User: The target is an SRPBCC domain-containing protein from Alphaproteobacteria: MADGFQATASRTIAADEALLRAAVTEPSVFAGWAPPGGMEITTANPGKPVNARWLGPEGGRVVFYFTAAGEKTKLAINHERLPDADTCSRMKTAWRAAIDDLRTRLES

The starting binder is this nanobody: QLQLVESGGGLVQAGGSMRLSCAASRNLEFYSVGWHRQAPGKQRELVAKIGRGGTSYADSVKGRFTISRDNTKNTVYLQMNSLKVEDTAVYYCAASFYGIGIEYWGQGTQVTVSS

Here is the predicted structure of the unmutated complex.
Amino acid sequence: MADGFQATASRTIAADEALLRAAVTEPSVFAGWAPPGGMEITTANPGKPVNARWLGPEGGRVVFYFTAAGEKTKLAINHERLPDADTCSRMKTAWRAAIDDLRTRLES
Amino acid sequence: QLQLVESGGGLVQAGGSMRLSCAASRNLEFYSVGWHRQAPGKQRELVAKIGRGGTSYADSVKGRFTISRDNTKNTVYLQMNSLKVEDTAVYYCAASFYGIGIEYWGQGTQVTVSS
Repeated sequence: MADGFQATASRTIAADEALLRAAVTEPSVFAGWAPPGGMEITTANPGKPVNARWLGPEGGRVVFYFTAAGEKTKLAINHERLPDADTCSRMKTAWRAAIDDLRTRLES
Repeated sequence: QLQLVESGGGLVQAGGSMRLSCAASRNLEFYSVGWHRQAPGKQRELVAKIGRGGTSYADSVKGRFTISRDNTKNTVYLQMNSLKVEDTAVYYCAASFYGIGIEYWGQGTQVTVSS
């Protein structure tokens, strides 16, 4: 029914949306915290989610959502169209660890 | 790709002042920027840094050097006062997205303090 499997992860981070958006859209920064594989951004309109094609062997599409949470921002990641449950489980774990690492580095 | 160009170096007498500039090819709003120096035969050392948490300085330059930023000009400055011969070095600016990803470096500017 759904178009493949979806891995989701989110964290509320003490950073504004502009900073988190830059951390996603700047390739050298993204490579420094995200799971390995790389991505090709397809849309990144201001105020809208960032959409990307995942270039790693897992494939699929990644969407980054930014939601205000008082003085903080919730960064949510949805990695869609994953080929199977095992890949989805691995990517969920990988994105969760990546967001935790990003949060720790930005809040230090 | 972020590019950094230092300027303002040269020859100055001990006790004098000099201001270095680090011009960036794009906005540094989300970047931590530091000034480093390397004297002949010594390791490169961080002397001043500006970022999210404000500014910090090496003990050897506290009270004499001031780092500042003008985001409208994509430029970071190092004001150096009460210069000593020991401050003679090549000065480099470096920028990173708060330690995430790669660190970008300028080519350096020579500062020579004569007695």

Where do the two meet?

Reply: The site is mostly helical, taking in target residues from A18 to W33 and from L102 to E107, plus nearby loop residues. Numbering is sequential along each chain rather than by an antibody scheme. All structures are computed, and every effect on binding reflects a calculated assessment of the interface, not a measurement.

From the binder's CDR3, F97 rests against target L19, A22, A23 and V29, and I100 against V29, G32, W33, R105 and L106. Binder Y98 touches target L19, while binder I102 touches target S28 and Y104 hydrogen-bonds to it. In CDR1, F30 covers target A18, L19 and A22, and R26 and Y31 meet target E26 through a salt bridge and a hydrogen bond, respectively. In CDR2, R52 hydrogen-bonds to the target backbone at A14 and L106.

User: What does the replacement I100D do to the binder?

Reply: Predicted affinity falls sharply. Isoleucine lies against a largely nonpolar patch that includes target V29, W33 and L106, whereas the aspartate variant has no reliable placement. Burying a carboxylate there is probably costly, even with target R105 nearby. The starting design remains the current lead.

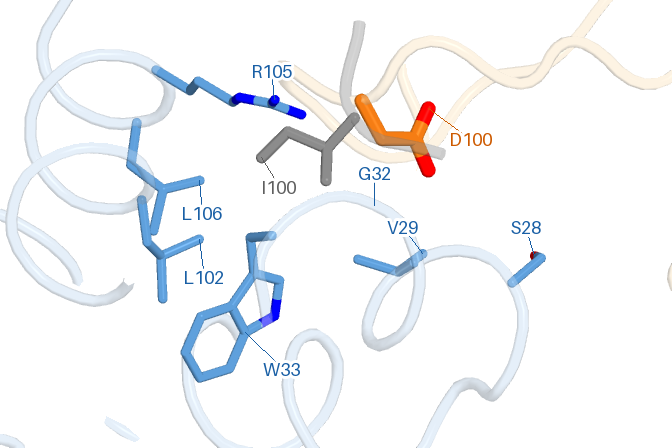
I100D beside target V29, W33, R105 and L106, with the old side chain gray, the new one orange and target residues blue. The close-ups each come from a single predicted structure, whose polar contacts are dashed; only those that persist from model to model count as bonds in the text.

User: What about F97R+Y98F?

Reply: Predicted binding is greatly reduced. Both original rings touch target L19, and F97 also reaches A22, A23 and V29; the variant cannot be positioned with confidence. A charged arginine on that hydrophobic surface is a plausible cause, but this step cannot separate it from the loss of the tyrosine hydroxyl. Neither replacement is kept.

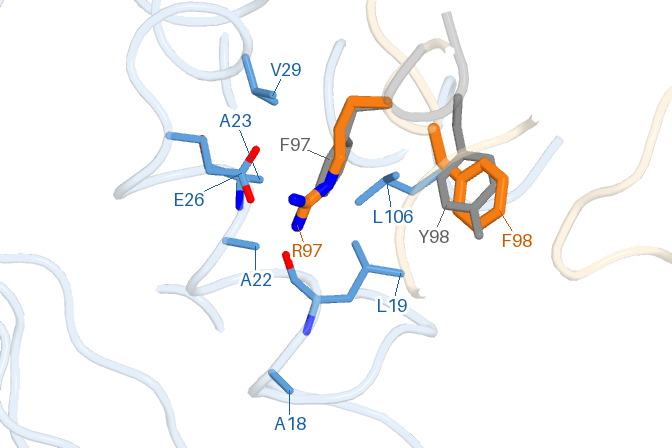
F97R+Y98F laid onto the earlier design's pose, with target L19, A22, A23, V29 and L106.

User: How does S96N, in CDR3, fare?

Reply: Predicted affinity rises, and S96N joins the current lead. Neither serine nor asparagine makes a lasting contact with the target, so the contacts do not explain the gain. An influence on the loop beside binder F97 is one possibility.

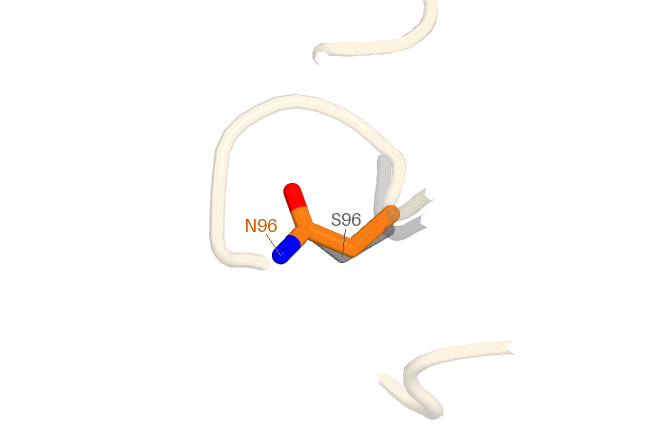
S96N in the binder, with no target residue close enough to be drawn.

User: With that in place, what does I100Y do?

Reply: It brings a large decrease in predicted affinity and is dropped. The isoleucine's fit against target V29, G32, W33, R105 and L106 gives way to an uncertain binding mode. Since aspartate also fares badly, this spot seems to prefer a compact nonpolar side chain to either a charge or a large ring with a polar tip.

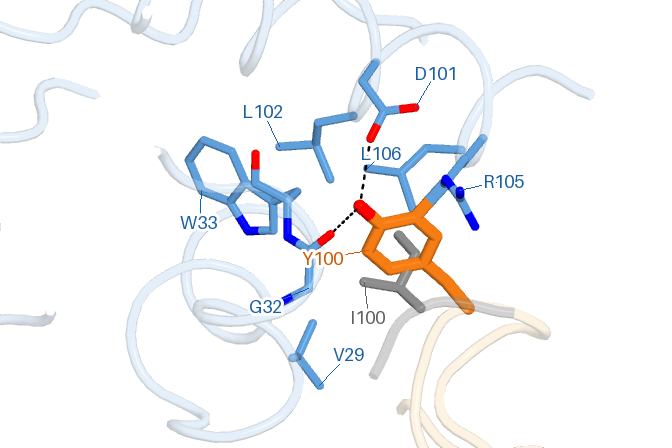
I100Y among target V29, G32, W33, L102, R105 and L106.

User: And F30Y, in CDR1?

Reply: Predicted binding is reduced. Tyrosine keeps the phenylalanine's contacts with target A18 and L19 but loses A22, and the hydrogen bond from binder Y31 to target E26 disappears. The added hydroxyl may shift the ring on this nonpolar patch and disturb its neighbor. F30 stays.

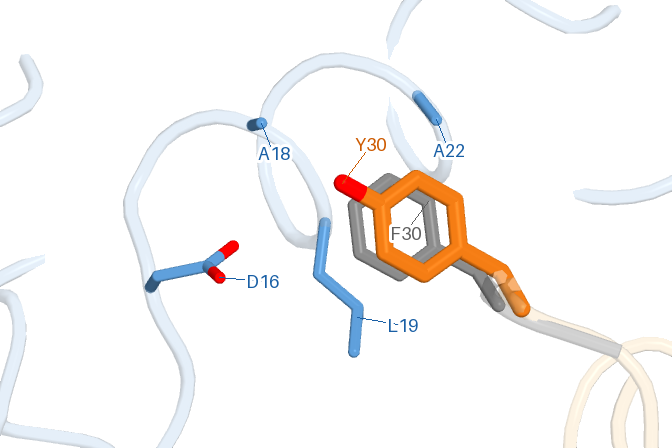
F30Y next to target D16, A18, L19 and A22.

User: What happens with Y104I?

Reply: Predicted affinity decreases, so Y104 is retained. Isoleucine still touches target S28 but cannot make the tyrosine's hydrogen bond. The bonds from binder Y31 to target E26 and from binder R52 to the target L106 backbone also vanish, suggesting that this CDR3 residue helps set the angle of the whole binder.

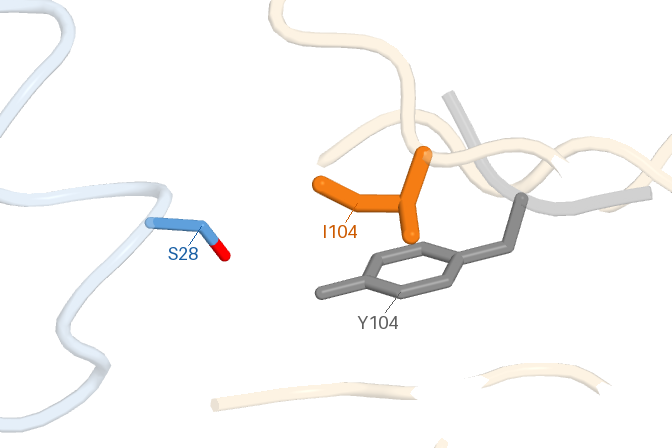
Y104I beside target S28.

User: How about G101I?

Reply: Predicted affinity falls steeply. This CDR3 glycine only grazes target S28 and G32, yet with isoleucine no dependable arrangement of the complex emerges. There may be no room for a branched side chain, or the loop may need a backbone shape that glycine adopts easily. The current lead keeps G101.

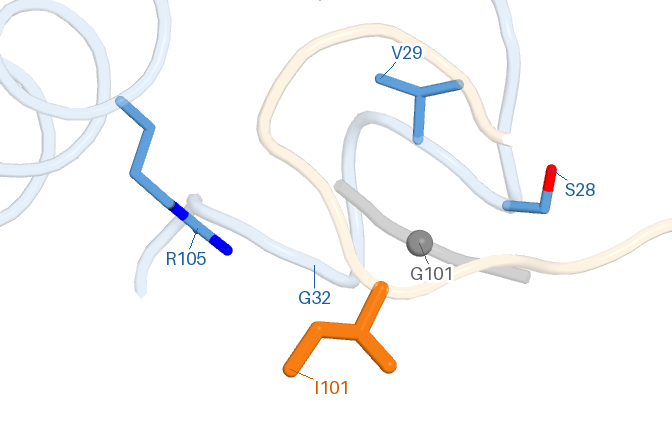
G101I laid onto the earlier design's pose, with target S28, V29, G32 and R105.

User: What comes of F30E+F97Y?

Reply: Predicted binding is much reduced, and the pair is set aside. The phenylalanines share target L19 and A22, and without them the binder's position becomes unclear. Both replacements bring polar groups to a nonpolar surface, which is likely unfavorable, though their separate shares are unknown.

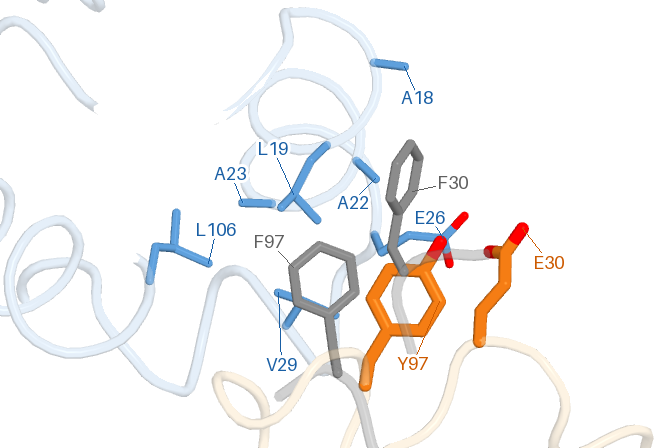
F30E+F97Y near target A18, L19, A22, A23 and V29.

User: What does G53R+I102P give?

Reply: Predicted binding is improved, and both replacements enter the current lead alongside S96N. In CDR2, glycine has no persistent target contact, while arginine lies against target E107 and S108 and hydrogen-bonds to the backbone of L106, E107 and S108. Exposed carbonyls at a helix end generally suit such a donor. In CDR3, proline preserves the isoleucine's contact with target S28 and may stiffen the loop. Because they arrive together, neither can be given the credit.

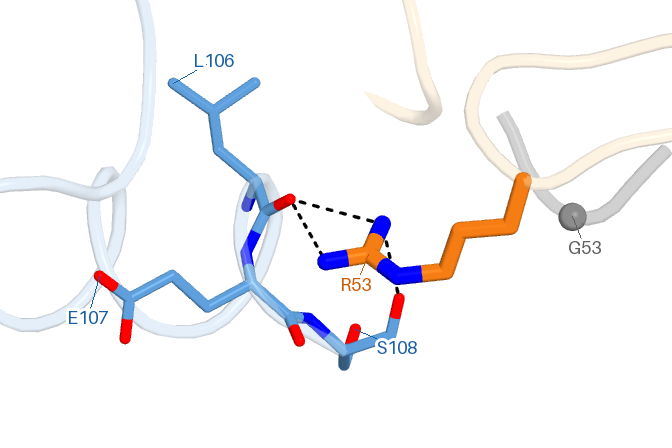
G53R beside target L106, E107 and S108.

User: What is the effect of G99D?

Reply: Predicted affinity falls. The backbone of this CDR3 glycine hydrogen-bonds to target R105, but aspartate only brushes that residue and forms no salt bridge despite its opposite charge. Binder R53 also loses its bond to the target L106 backbone. Backbone geometry seems to matter more than charge here, and G99 stays.

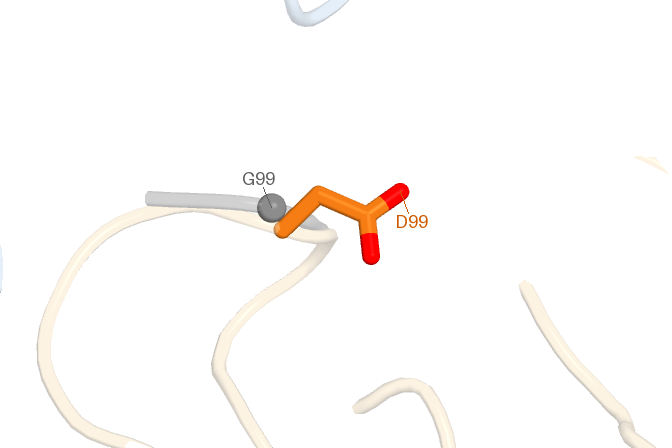
G99D in the binder, with no target residue near enough to be drawn.

User: How does R53V compare with the current lead?

Reply: Predicted binding is essentially unchanged, so R53 is kept. Valine gives up the arginine's contacts with target L106, E107 and S108. Meanwhile binder R52 trades its bonds to the target A14 and L106 backbone for a salt bridge with target D16, and binder Y98 leaves target L19. The new salt bridge may compensate, or the R53 contacts may simply be worth little.

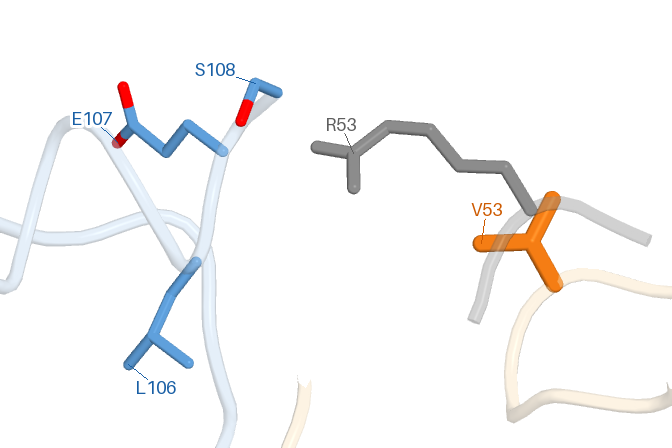
R53V with target L106, E107 and S108.

User: And F30W?

Reply: Predicted affinity decreases. Tryptophan touches target A18 and A22 but loses the phenylalanine's contact with L19, and binder R53 no longer bonds to the target L106 backbone. Tyrosine and tryptophan each cover only part of the patch, which suggests that phenylalanine matches its shape better. The current lead stands.

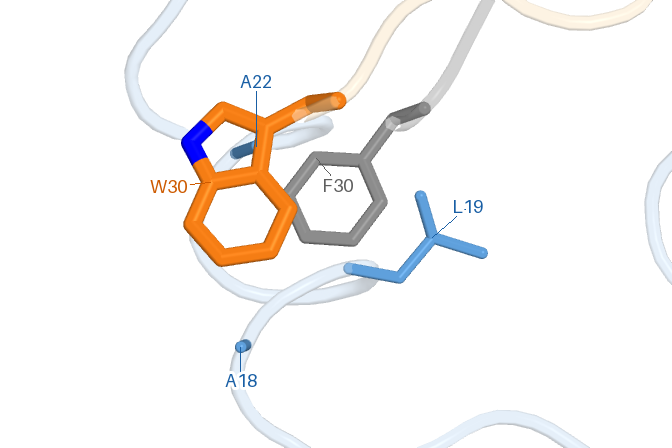
F30W against target A18, L19 and A22.

User: What does F97R do by itself?

Reply: Predicted affinity falls a long way, and the replacement is discarded. The ring's seat on target L19, A22, A23 and V29 gives way to a complex that cannot be modelled confidently. Arginine is thus enough for a large loss without Y98F, probably because a flexible, charged side chain substitutes poorly for a flat hydrophobic one. The effect of Y98F alone remains unknown.

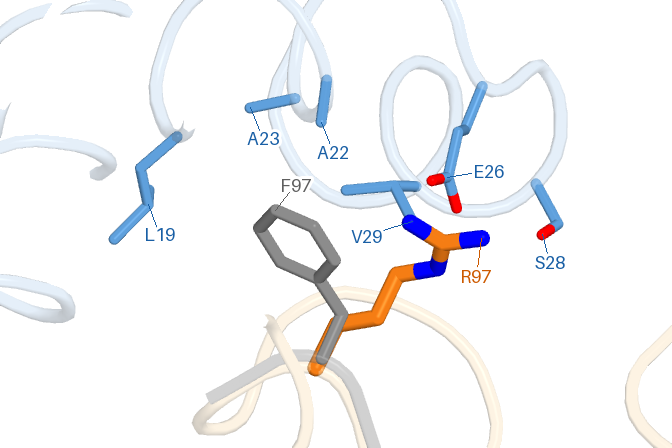
F97R laid onto the earlier design's pose, with target L19, A22, A23, E26 and V29.

User: What about R53K?

Reply: Predicted affinity holds about level. Lysine keeps the positive charge and the hydrogen bonds to the target backbone at E107 and S108, but lacks the arginine's bond to L106 and its close packing. Those extra contacts appear to add little. The current lead still carries R53.

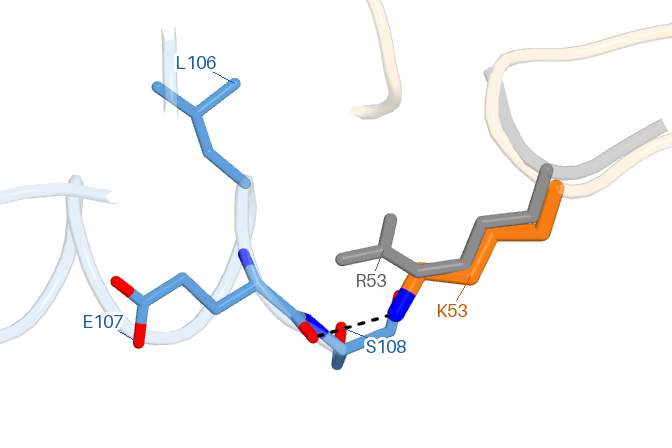
R53K near target L106, E107 and S108.

User: How does F97L turn out?

Reply: Predicted binding is severely reduced. Leucine is hydrophobic too, yet the variant finds no convincing placement, whereas phenylalanine spans target L19, A22, A23 and V29. Taken with the arginine result, this suggests that the patch needs the breadth of an aromatic ring as well as nonpolar character. F97 is retained.

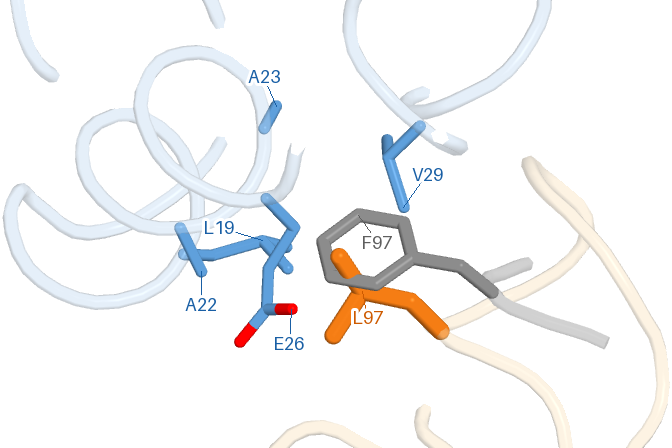
F97L among target L19, A22, A23, E26 and V29.

User: What happens with R53H?

Reply: There is no appreciable change in predicted binding, and R53 stays. Of the arginine's contacts with target L106, E107 and S108, histidine keeps only a hydrogen bond to the S108 backbone. Since valine, lysine and histidine all do about as well, the gain from G53R+I102P probably does not depend on contacts specific to arginine. It could come from the proline, from replacing glycine, or from both.

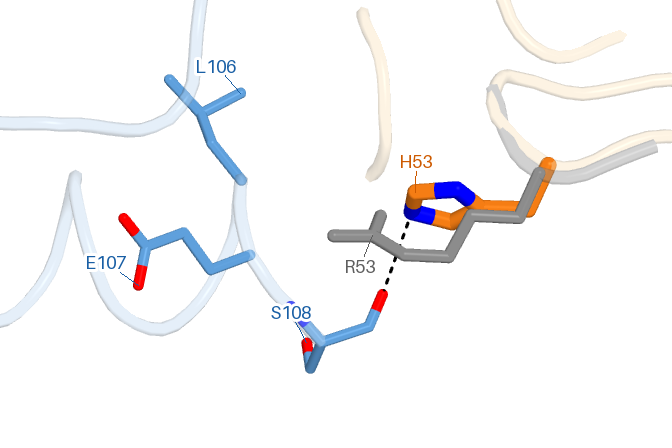
R53H alongside target L106, E107 and S108.

User: And L28I, in the binder's CDR1?

Reply: Predicted affinity increases, and L28I is carried into the current lead. Neither leucine nor isoleucine consistently touches the target, so the contacts offer no explanation. The different branching might help position the loop that holds binder R26, F30 and Y31.

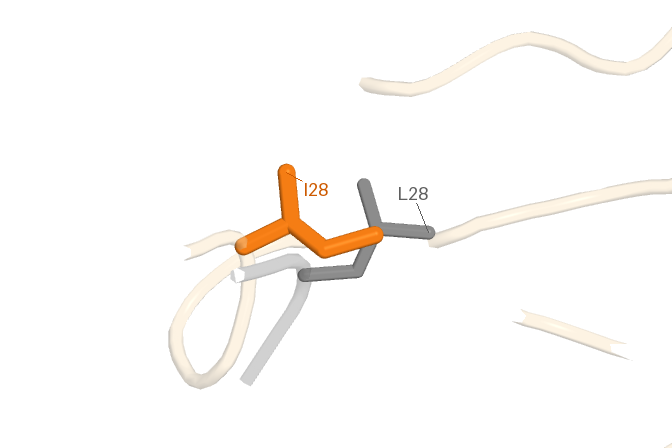
L28I in the binder, with no target residue close enough to appear.

User: Which design comes out best overall?

Reply: It is the one carrying L28I+G53R+S96N+I102P: QLQLVESGGGLVQAGGSMRLSCAASRNIEFYSVGWHRQAPGKQRELVAKIGRRGTSYADSVKGRFTISRDNTKNTVYLQMNSLKVEDTAVYYCAANFYGIGPEYWGQGTQVTVSS

Its predicted binding is greatly improved over the start, and its modelled interface is moderately confident. Binder F30, F97 and I100 keep their original contacts, while R53 adds hydrogen bonds to the end of the target chain and Y98 now lies against target L106.

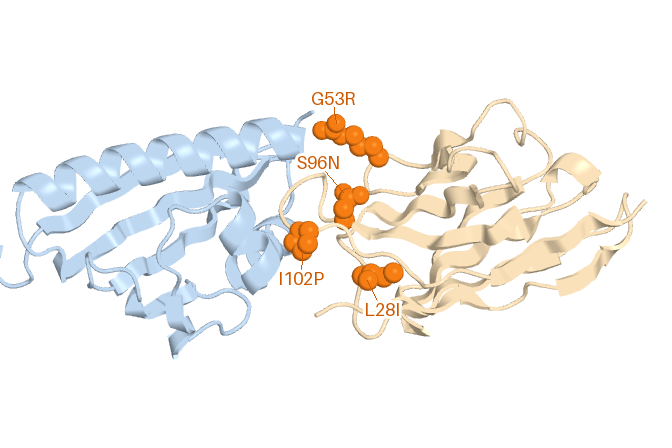
The whole final complex, with the target pale blue, the binder pale orange and the side chains of L28I+G53R+S96N+I102P as orange spheres.

User: So what does this target want from a binder?

Reply: The predictions favor a closely fitted hydrophobic center. That means phenylalanine at binder position 97 over target L19, A22, A23 and V29, isoleucine at 100 against the patch around target W33 and L106, and phenylalanine at 30 over target A18, L19 and A22. They disfavor charge at 97 or 100, leucine at 97, and bulkier rings at 30 or 100.

Around that center, they favor glycine at binder 99 and 101 and a tyrosine at 104 that can hydrogen-bond to target S28. The best design also keeps the polar contacts of binder R26, Y31 and R52, though no step varies those positions. Binder position 53 accepts quite different side chains, so its contacts are a poor guide to its importance. Finally, the predictions favor binder I28, N96 and the pairing of R53 with P102, which suggests preserving the hydrophobic center and varying the loop residues that support it.